# Shaping a minibinder against a bacterial DUF2132 domain-containing protein

The target, a DUF2132 domain-containing protein: MISKDPKKDGLAGRVTKLKDSEQRNNPLHGVRLDAILEELVAKLGWEELGKKINIRSFNYDPSIKSSLAFLRKTPWAREKVEQLYLRVIKK

The starting design, an 87-residue minibinder: MTLKEKLEIMREKSKEFPKEFQEMFESNINFAFKKLEENGDSDENVEELTSVMLAFIDQVEYMLVTTGMADKKYLEILEEFKKLLLQ

Predicted starting complex, target first:
């Protein structure tokens, strides 16, 4: 059972692309990285997020802006964040 | 020296790191090779990927320090990688 989720995205067409492909080269580019991070922070908080993914910007003066800047330059870290999102938010 | 040659040197030397770090190096280096194949060796692409690799090296150092694994030999290798990337 896979097809659920009609069009629940208030923010058009970003969330579903993360299911099969965790790669940013998906046709939609993963343009929702900021939303992914915001949801993870809202659900876990910076402390728990930093424990699960040991990235300096999560553990040292964390902010959405600084963390996005790092994730955009750091493919393995972005992949870990996207994988965590799939496990924690999208289950 | 081309970025590809630098990346190969880094891949070989990264084998001296603990296993989990070797996997991180392999992942980031493979990404850089993929982008070189997709976008070519333009100066802009090479500069961007060099910046990506430098940020990755800084993160590896951070992880070594925070996990109590910052042996002098690893830090010296990371410094060699930075020098190589900045040539």

The site on the target had two parts. One ran from Asn54 through Ile55 and Arg56 to Asn59 and Tyr60, mixing loop and helix. The other held Phe70, Lys73, Pro75 and Trp76, with Arg72, Thr74 and Lys80 nearby. Together they presented nonpolar surfaces among polar and positively charged groups.

The starting binder met this site with its second and third helices. From helix 2, Met24 and Asn28 lay against target Trp76, Asn28 also hydrogen-bonded to that residue's backbone, and Phe31 rested on target Pro75. From helix 3, Val52 touched target Lys73 and Pro75, while Gln59 bonded to the backbone of target Asn54 and leaned on target Ile55 and Phe70. Further along the binder, Tyr62 covered target Asn54, Ile55 and Arg56, Met63 met target Trp76, and Thr66 bonded to target Asn54.

All structures and effects described here were computed by a prediction model, not measured, and real binding may differ. Each step applied several mutations to the current lead, the best design up to that point.

## Around target Trp76 and the Asn54 loop

Step 1 tried F31H/F56I/Y62E, and the prediction read as a probable loss in affinity. In the starting binder, Phe31 lay on target Pro75, Phe56 grazed target Trp76, and Tyr62 covered the target's Asn54 loop. The variant could not be placed reliably, so its contacts were unknown. Exchanging three aromatic side chains for smaller or more polar ones plausibly removed useful packing surface.

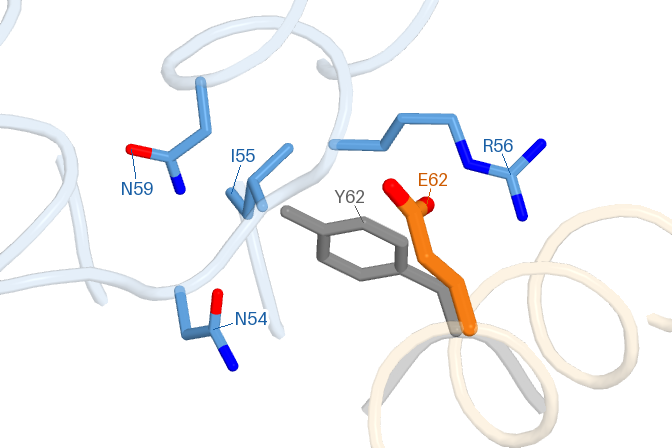
Y62E beside target Asn54, Ile55, Arg56 and Asn59, with the old side chain in gray, the new one in orange and target residues in blue. Throughout, dashed lines are the polar contacts of just the one model drawn; some don't hold up in repeat predictions, and the text doesn't count them.

Step 2 introduced M10I/M24K/Q59E, which modelling placed above the current lead. Binder Glu59 kept the glutamine's packing against target Ile55 and Phe70, added Trp76, and bonded to the backbone of target Arg56 instead of Asn54. A carboxylate accepts hydrogen bonds well and may suit this positively charged site. Binder Lys24 lay on target Trp76 as methionine had, despite the like charge of target Lys80 nearby, and position 10 made no lasting contact. Target Lys73 also gained packing from binder Phe31 and a salt bridge with binder Glu48. All three mutations were carried forward.

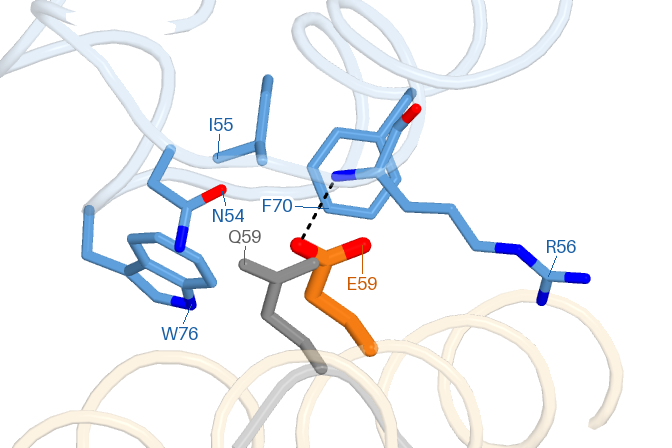
Q59E among target Asn54, Ile55, Arg56, Phe70 and Trp76.

In step 3, with S27T/F56M/Y62I, predicted recognition of the target was far poorer than in the current lead. Binder Tyr62 had been hydrogen-bonding to target Asn54 and Asn59 while lying against Asn54, Ile55, Arg56 and Tyr60. Binder Phe56 had rested on target Trp76, and Ser27 had only brushed the target. No dependable complex emerged. Isoleucine has neither tyrosine's ring nor its hydroxyl, a likely cost, though the other mutations may have contributed.

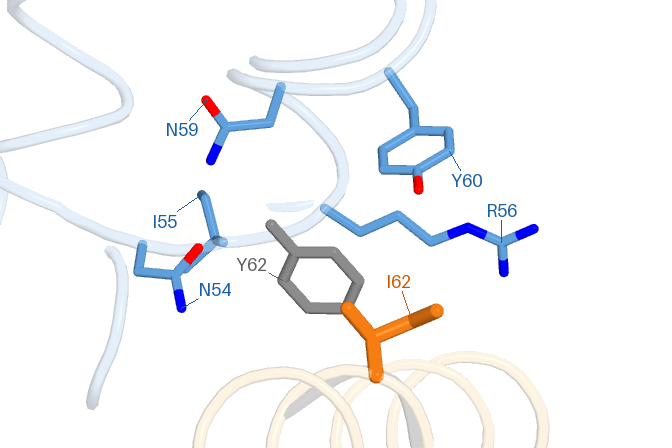
Y62I, laid onto the earlier pose, with target Asn54, Ile55, Arg56, Asn59 and Tyr60.

Under K24R/N28S/V52A, in step 4, modelled binding was impaired. Binder Lys24 had lain on target Trp76 and binder Val52 on target Lys73, while Asn28 had only skimmed the target from Lys73 to Trp76. The variant's position was uncertain. Alanine may have been too short to replace valine, or arginine may have fitted poorly near target Lys80.

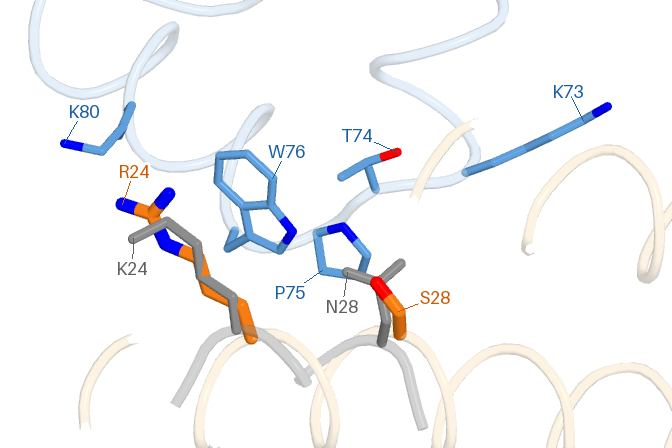
K24R and N28S near target Lys73, Thr74, Pro75, Trp76 and Lys80.

Step 5, V52L/F56V, seemed to diminish predicted affinity sharply. These binder positions had touched target Lys73 and Trp76, respectively, and the model found no convincing arrangement for their replacements. Both remained hydrophobic, which suggested that size and shape mattered as well as nonpolar character.

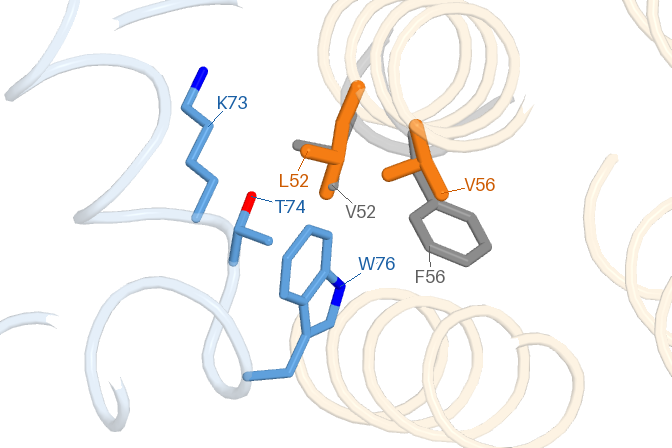
V52L and F56V with target Lys73, Thr74 and Trp76.

For step 6, K34E/M63Q, the prediction pointed to a large gain in affinity. Binder Met63 had packed against target Trp76, whereas Gln63 hydrogen-bonded to the backbone of target Asn54, perhaps helping to fix the helix against the loop. Binder position 34 had no stable contact before or after, although swapping a positive charge for a negative one could have favored a basic site from a distance. The pair entered the current lead.

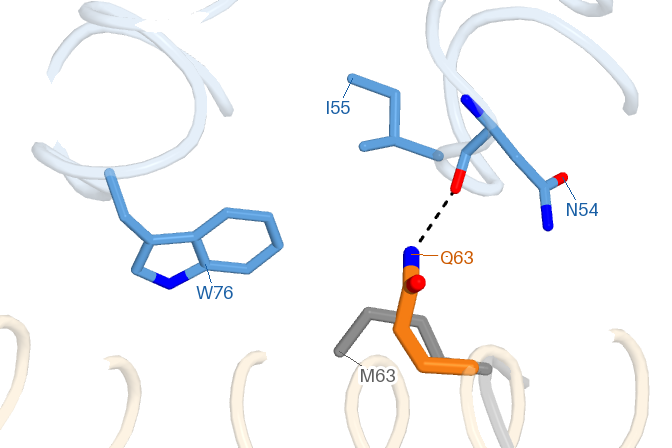
M63Q with target Asn54, Ile55 and Trp76.

## The target's Arg56 region and Lys73 edge

Modelling of K24I/E59Q, in step 7, placed it below the current lead. Binder Ile24 still touched target Trp76 and removed the like-charge pairing with Lys80. Binder Gln59 kept the glutamate's packing and bonded to the backbones of both target Asn54 and Arg56, but binder Gln63 lost its bond to Asn54. The two glutamines may have competed for that backbone, a reminder to inspect the neighbors of any new hydrogen bond.

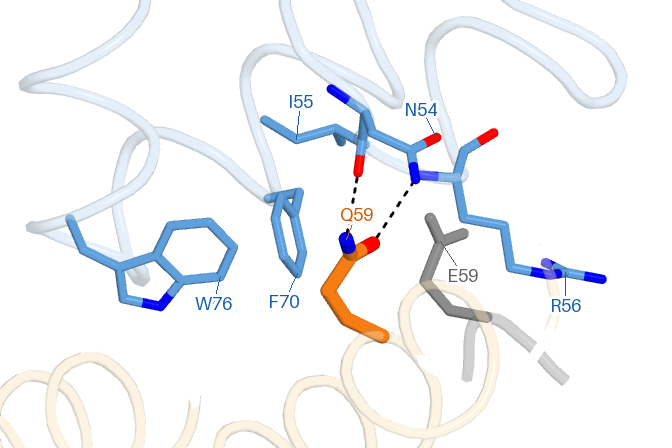
E59Q among target Asn54, Ile55, Arg56, Phe70 and Trp76.

The K24V/N28Q/Y62Q variant of step 8 was expected to recognize the target less well than the current lead. Binder Val24 stayed on target Trp76, and binder Gln28 kept a bond to that residue while adding one to the backbone of target Lys73. Binder Gln62, however, only grazed the region that tyrosine had covered and bonded to. The binder shifted, bringing its Glu59 against target Arg56. The added contacts apparently did not make up for the missing tyrosine.

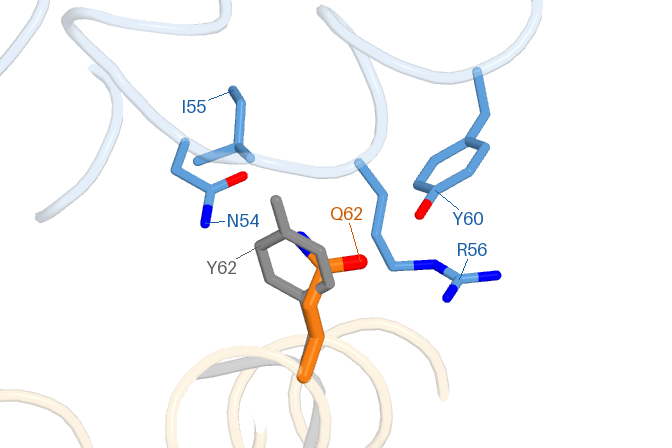
Y62Q, with the old binder laid onto the new pose, beside target Asn54, Ile55, Arg56 and Tyr60.

Step 9 brought N28S/F31W/E59R, under which computed binding was severely impaired. In the current lead, Asn28 bonded to target Trp76, Phe31 lay on target Lys73 and Pro75, and Glu59 bonded to the backbone of target Arg56. No trustworthy structure showed what replaced these contacts. Arginine would have brought a positive charge toward target Arg56, and tryptophan may have been too bulky for its place.

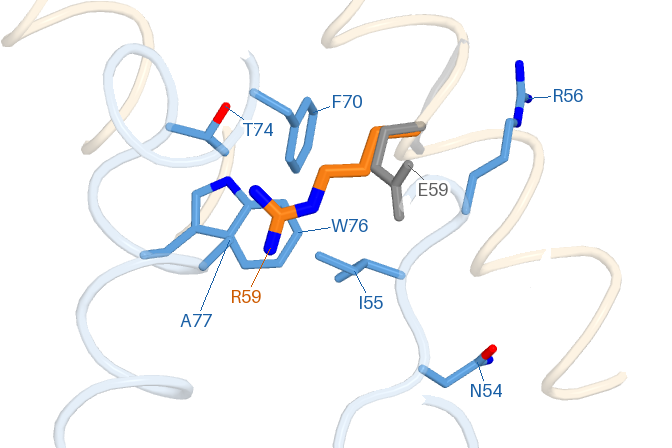
E59R, laid onto the earlier pose, with target residues including Asn54, Ile55, Arg56, Phe70 and Trp76.

Step 10, E48D/D58L, appeared in the model to reduce affinity greatly. Binder Glu48 had formed a salt bridge with target Lys73, whereas binder Asp58 had no regular partner on the target. The variant had no well-defined placement. The shorter aspartate might have fallen short of the lysine, and D58L removed a negative charge, but neither effect was isolated.

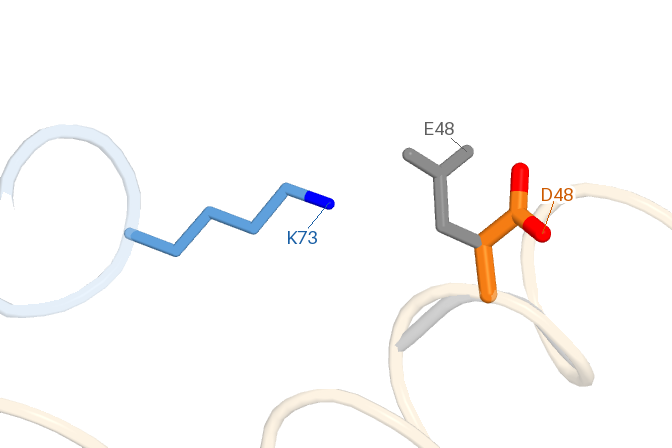
E48D, laid onto the earlier pose, beside target Lys73.

The computed verdict on step 11, K24M/N28S/E59Q, was a probable loss in affinity. Binder Met24 preserved the packing on target Trp76, and binder Ser28 preserved the hydrogen bond to it. As in step 7, binder Gln59 gained a bond to the backbone of target Asn54 while Gln63 lost its own. This fitted the idea of competition, although both steps also replaced binder Lys24.

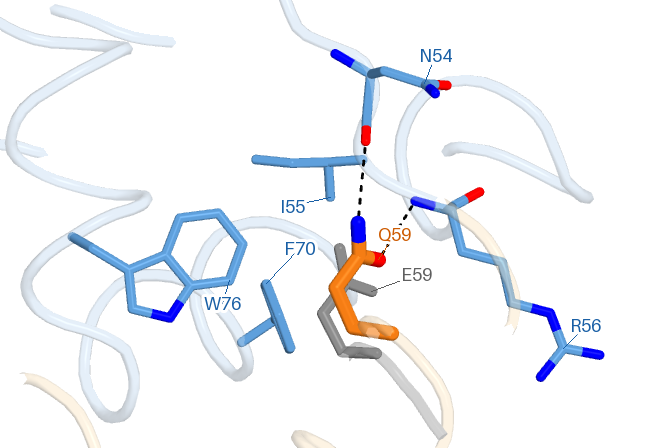
E59Q with target Asn54, Ile55, Arg56, Phe70 and Trp76.

## The target surface from Phe70 to Trp76

Step 12 tested N28S/F31Y/E47K, and the prediction ranked it above the current lead. Binder Ser28 bonded to target Trp76 as asparagine had, Tyr31 kept the ring's place on target Lys73 and Pro75, and position 47 remained without a steady contact. The new interaction came from unmutated binder Ser27, which bonded to the backbone of target Trp76. A smaller neighbor may have let it approach, but N28S had also appeared in three losing variants and could not take sole credit. All three mutations were kept.

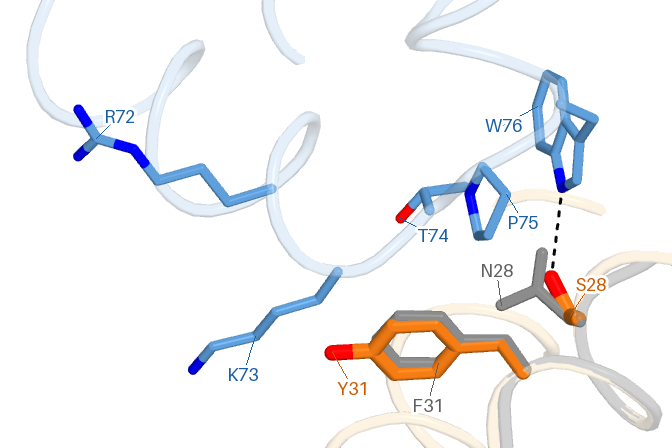
F31Y and N28S, with the old binder laid onto the new pose, near target Arg72, Lys73, Thr74, Pro75 and Trp76.

With K24I/E34K/E59Q, in step 13, modelled recognition was poorer than in the current lead. Binder Ile24 stayed on target Trp76, and position 34 still made no lasting contact. Binder Gln59 again added a bond to the backbone of target Asn54 as Gln63 lost its own, and binder Ser27 lost its bond to target Trp76. The disturbance thus seemed to reach both contacting helices.

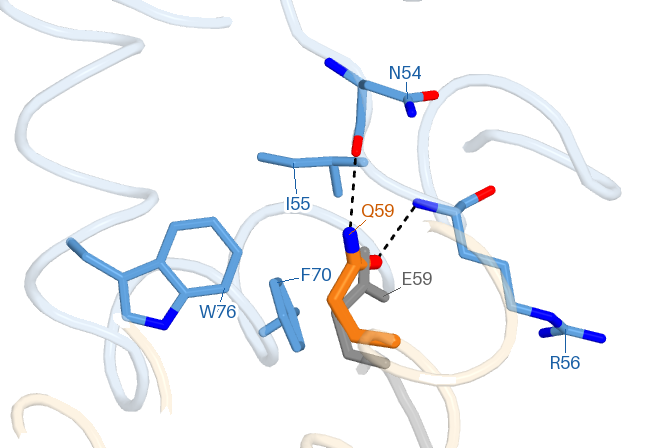
E59Q beside target Asn54, Ile55, Arg56, Phe70 and Trp76.

Under step 14's K24Q/S27D/E59N, predicted binding was badly weakened. Binder Lys24, Ser27 and Glu59 had all touched target Trp76, and the variant could not be positioned with any certainty. Asparagine, shorter than glutamate and uncharged, may have missed the backbone of target Arg56, while aspartate may have been a poor substitute for a small hydroxyl against the tryptophan.

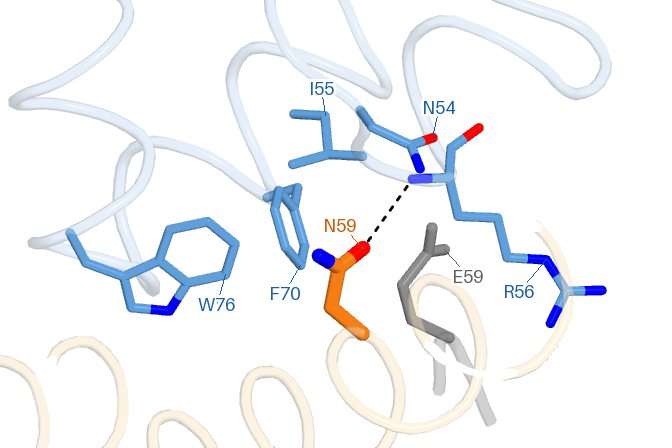
E59N among target Asn54, Ile55, Arg56, Phe70 and Trp76.

Step 15, K24V/Y31I/F56E, seemed to cut expected affinity steeply. Binder Tyr31 had covered target Lys73 and Pro75, while binder Lys24 and Phe56 had lain against target Trp76. The new contacts could not be determined. Losing two rings, and putting a charge where phenylalanine had met tryptophan, were plausible causes.

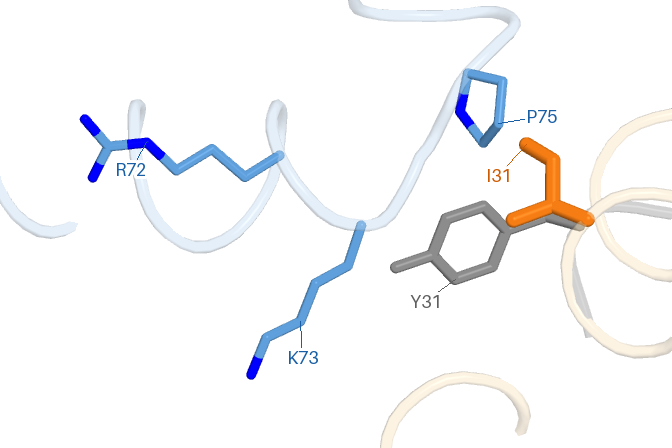
Y31I, laid onto the earlier pose, with target Arg72, Lys73 and Pro75.

For A55I/D71E/L75I, in step 16, the model indicated a probable gain in affinity. Binder Ala55 had made no consistent contact, but the larger isoleucine reached target Phe70. Binder positions 71, in a loop, and 75, in helix 4, had no stable target contact before or after. The added hydrophobic packing was the most visible explanation, though it was not tested alone. The three mutations were adopted together.

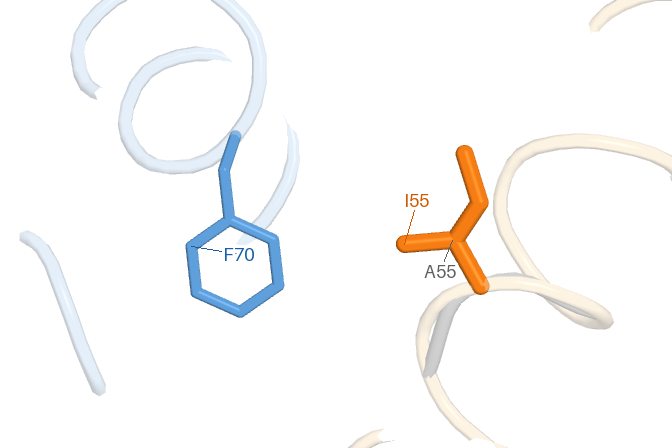
A55I, with the old binder laid onto the new pose, beside target Phe70.

## The whole interface

The best design overall came from step 16: MTLKEKLEIIREKSKEFPKEFQEKFESSINYAFEKLEENGDSDENVKELTSVMLIFIDEVEYQLVTTGMAEKKYIEILEEFKKLLLQ

It combined M10I/M24K/Q59E, K34E/M63Q, N28S/F31Y/E47K and A55I/D71E/L75I. Its predicted binding was far better than that of the starting design, and its interface was modelled with confidence.

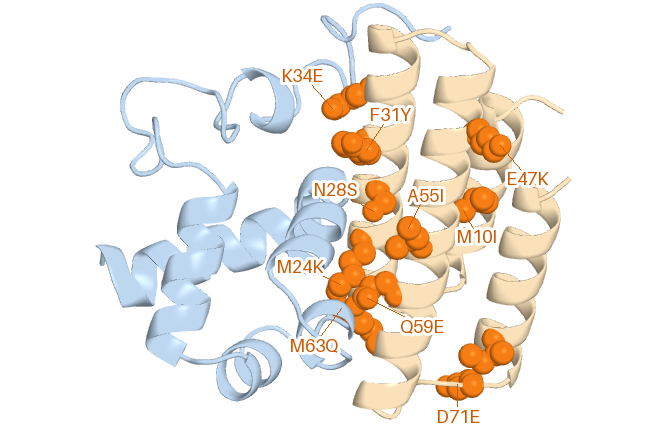
The final complex, with the target in pale blue, the binder in pale orange and side chains that differ from the start as orange spheres.

Along the target's Asn54 to Tyr60 stretch, the predictions favored a binder with glutamate at 59 for the Arg56 backbone, tyrosine at 62 for both packing and hydrogen bonding, and glutamine at 63 and threonine at 66 for Asn54. Around target Trp76, they favored small hydroxyl side chains at binder positions 27 and 28, phenylalanine at 56 and lysine at 24, even with target Lys80 close by. An aromatic ring at binder position 31 covered target Lys73 and Pro75, valine at 52 met Lys73, and isoleucine at 55 reached target Phe70. Binder Glu48 also seemed worth keeping, although its salt bridge was not among the final contacts.

The predictions disfavored variants that removed the binder's rings at 56 or 62, put histidine, tryptophan or isoleucine at 31, resized Val52, or replaced Lys24, Ser27 or Glu59. Because mutations always came in groups, these preferences were inferred from combinations, and none was established for a single residue.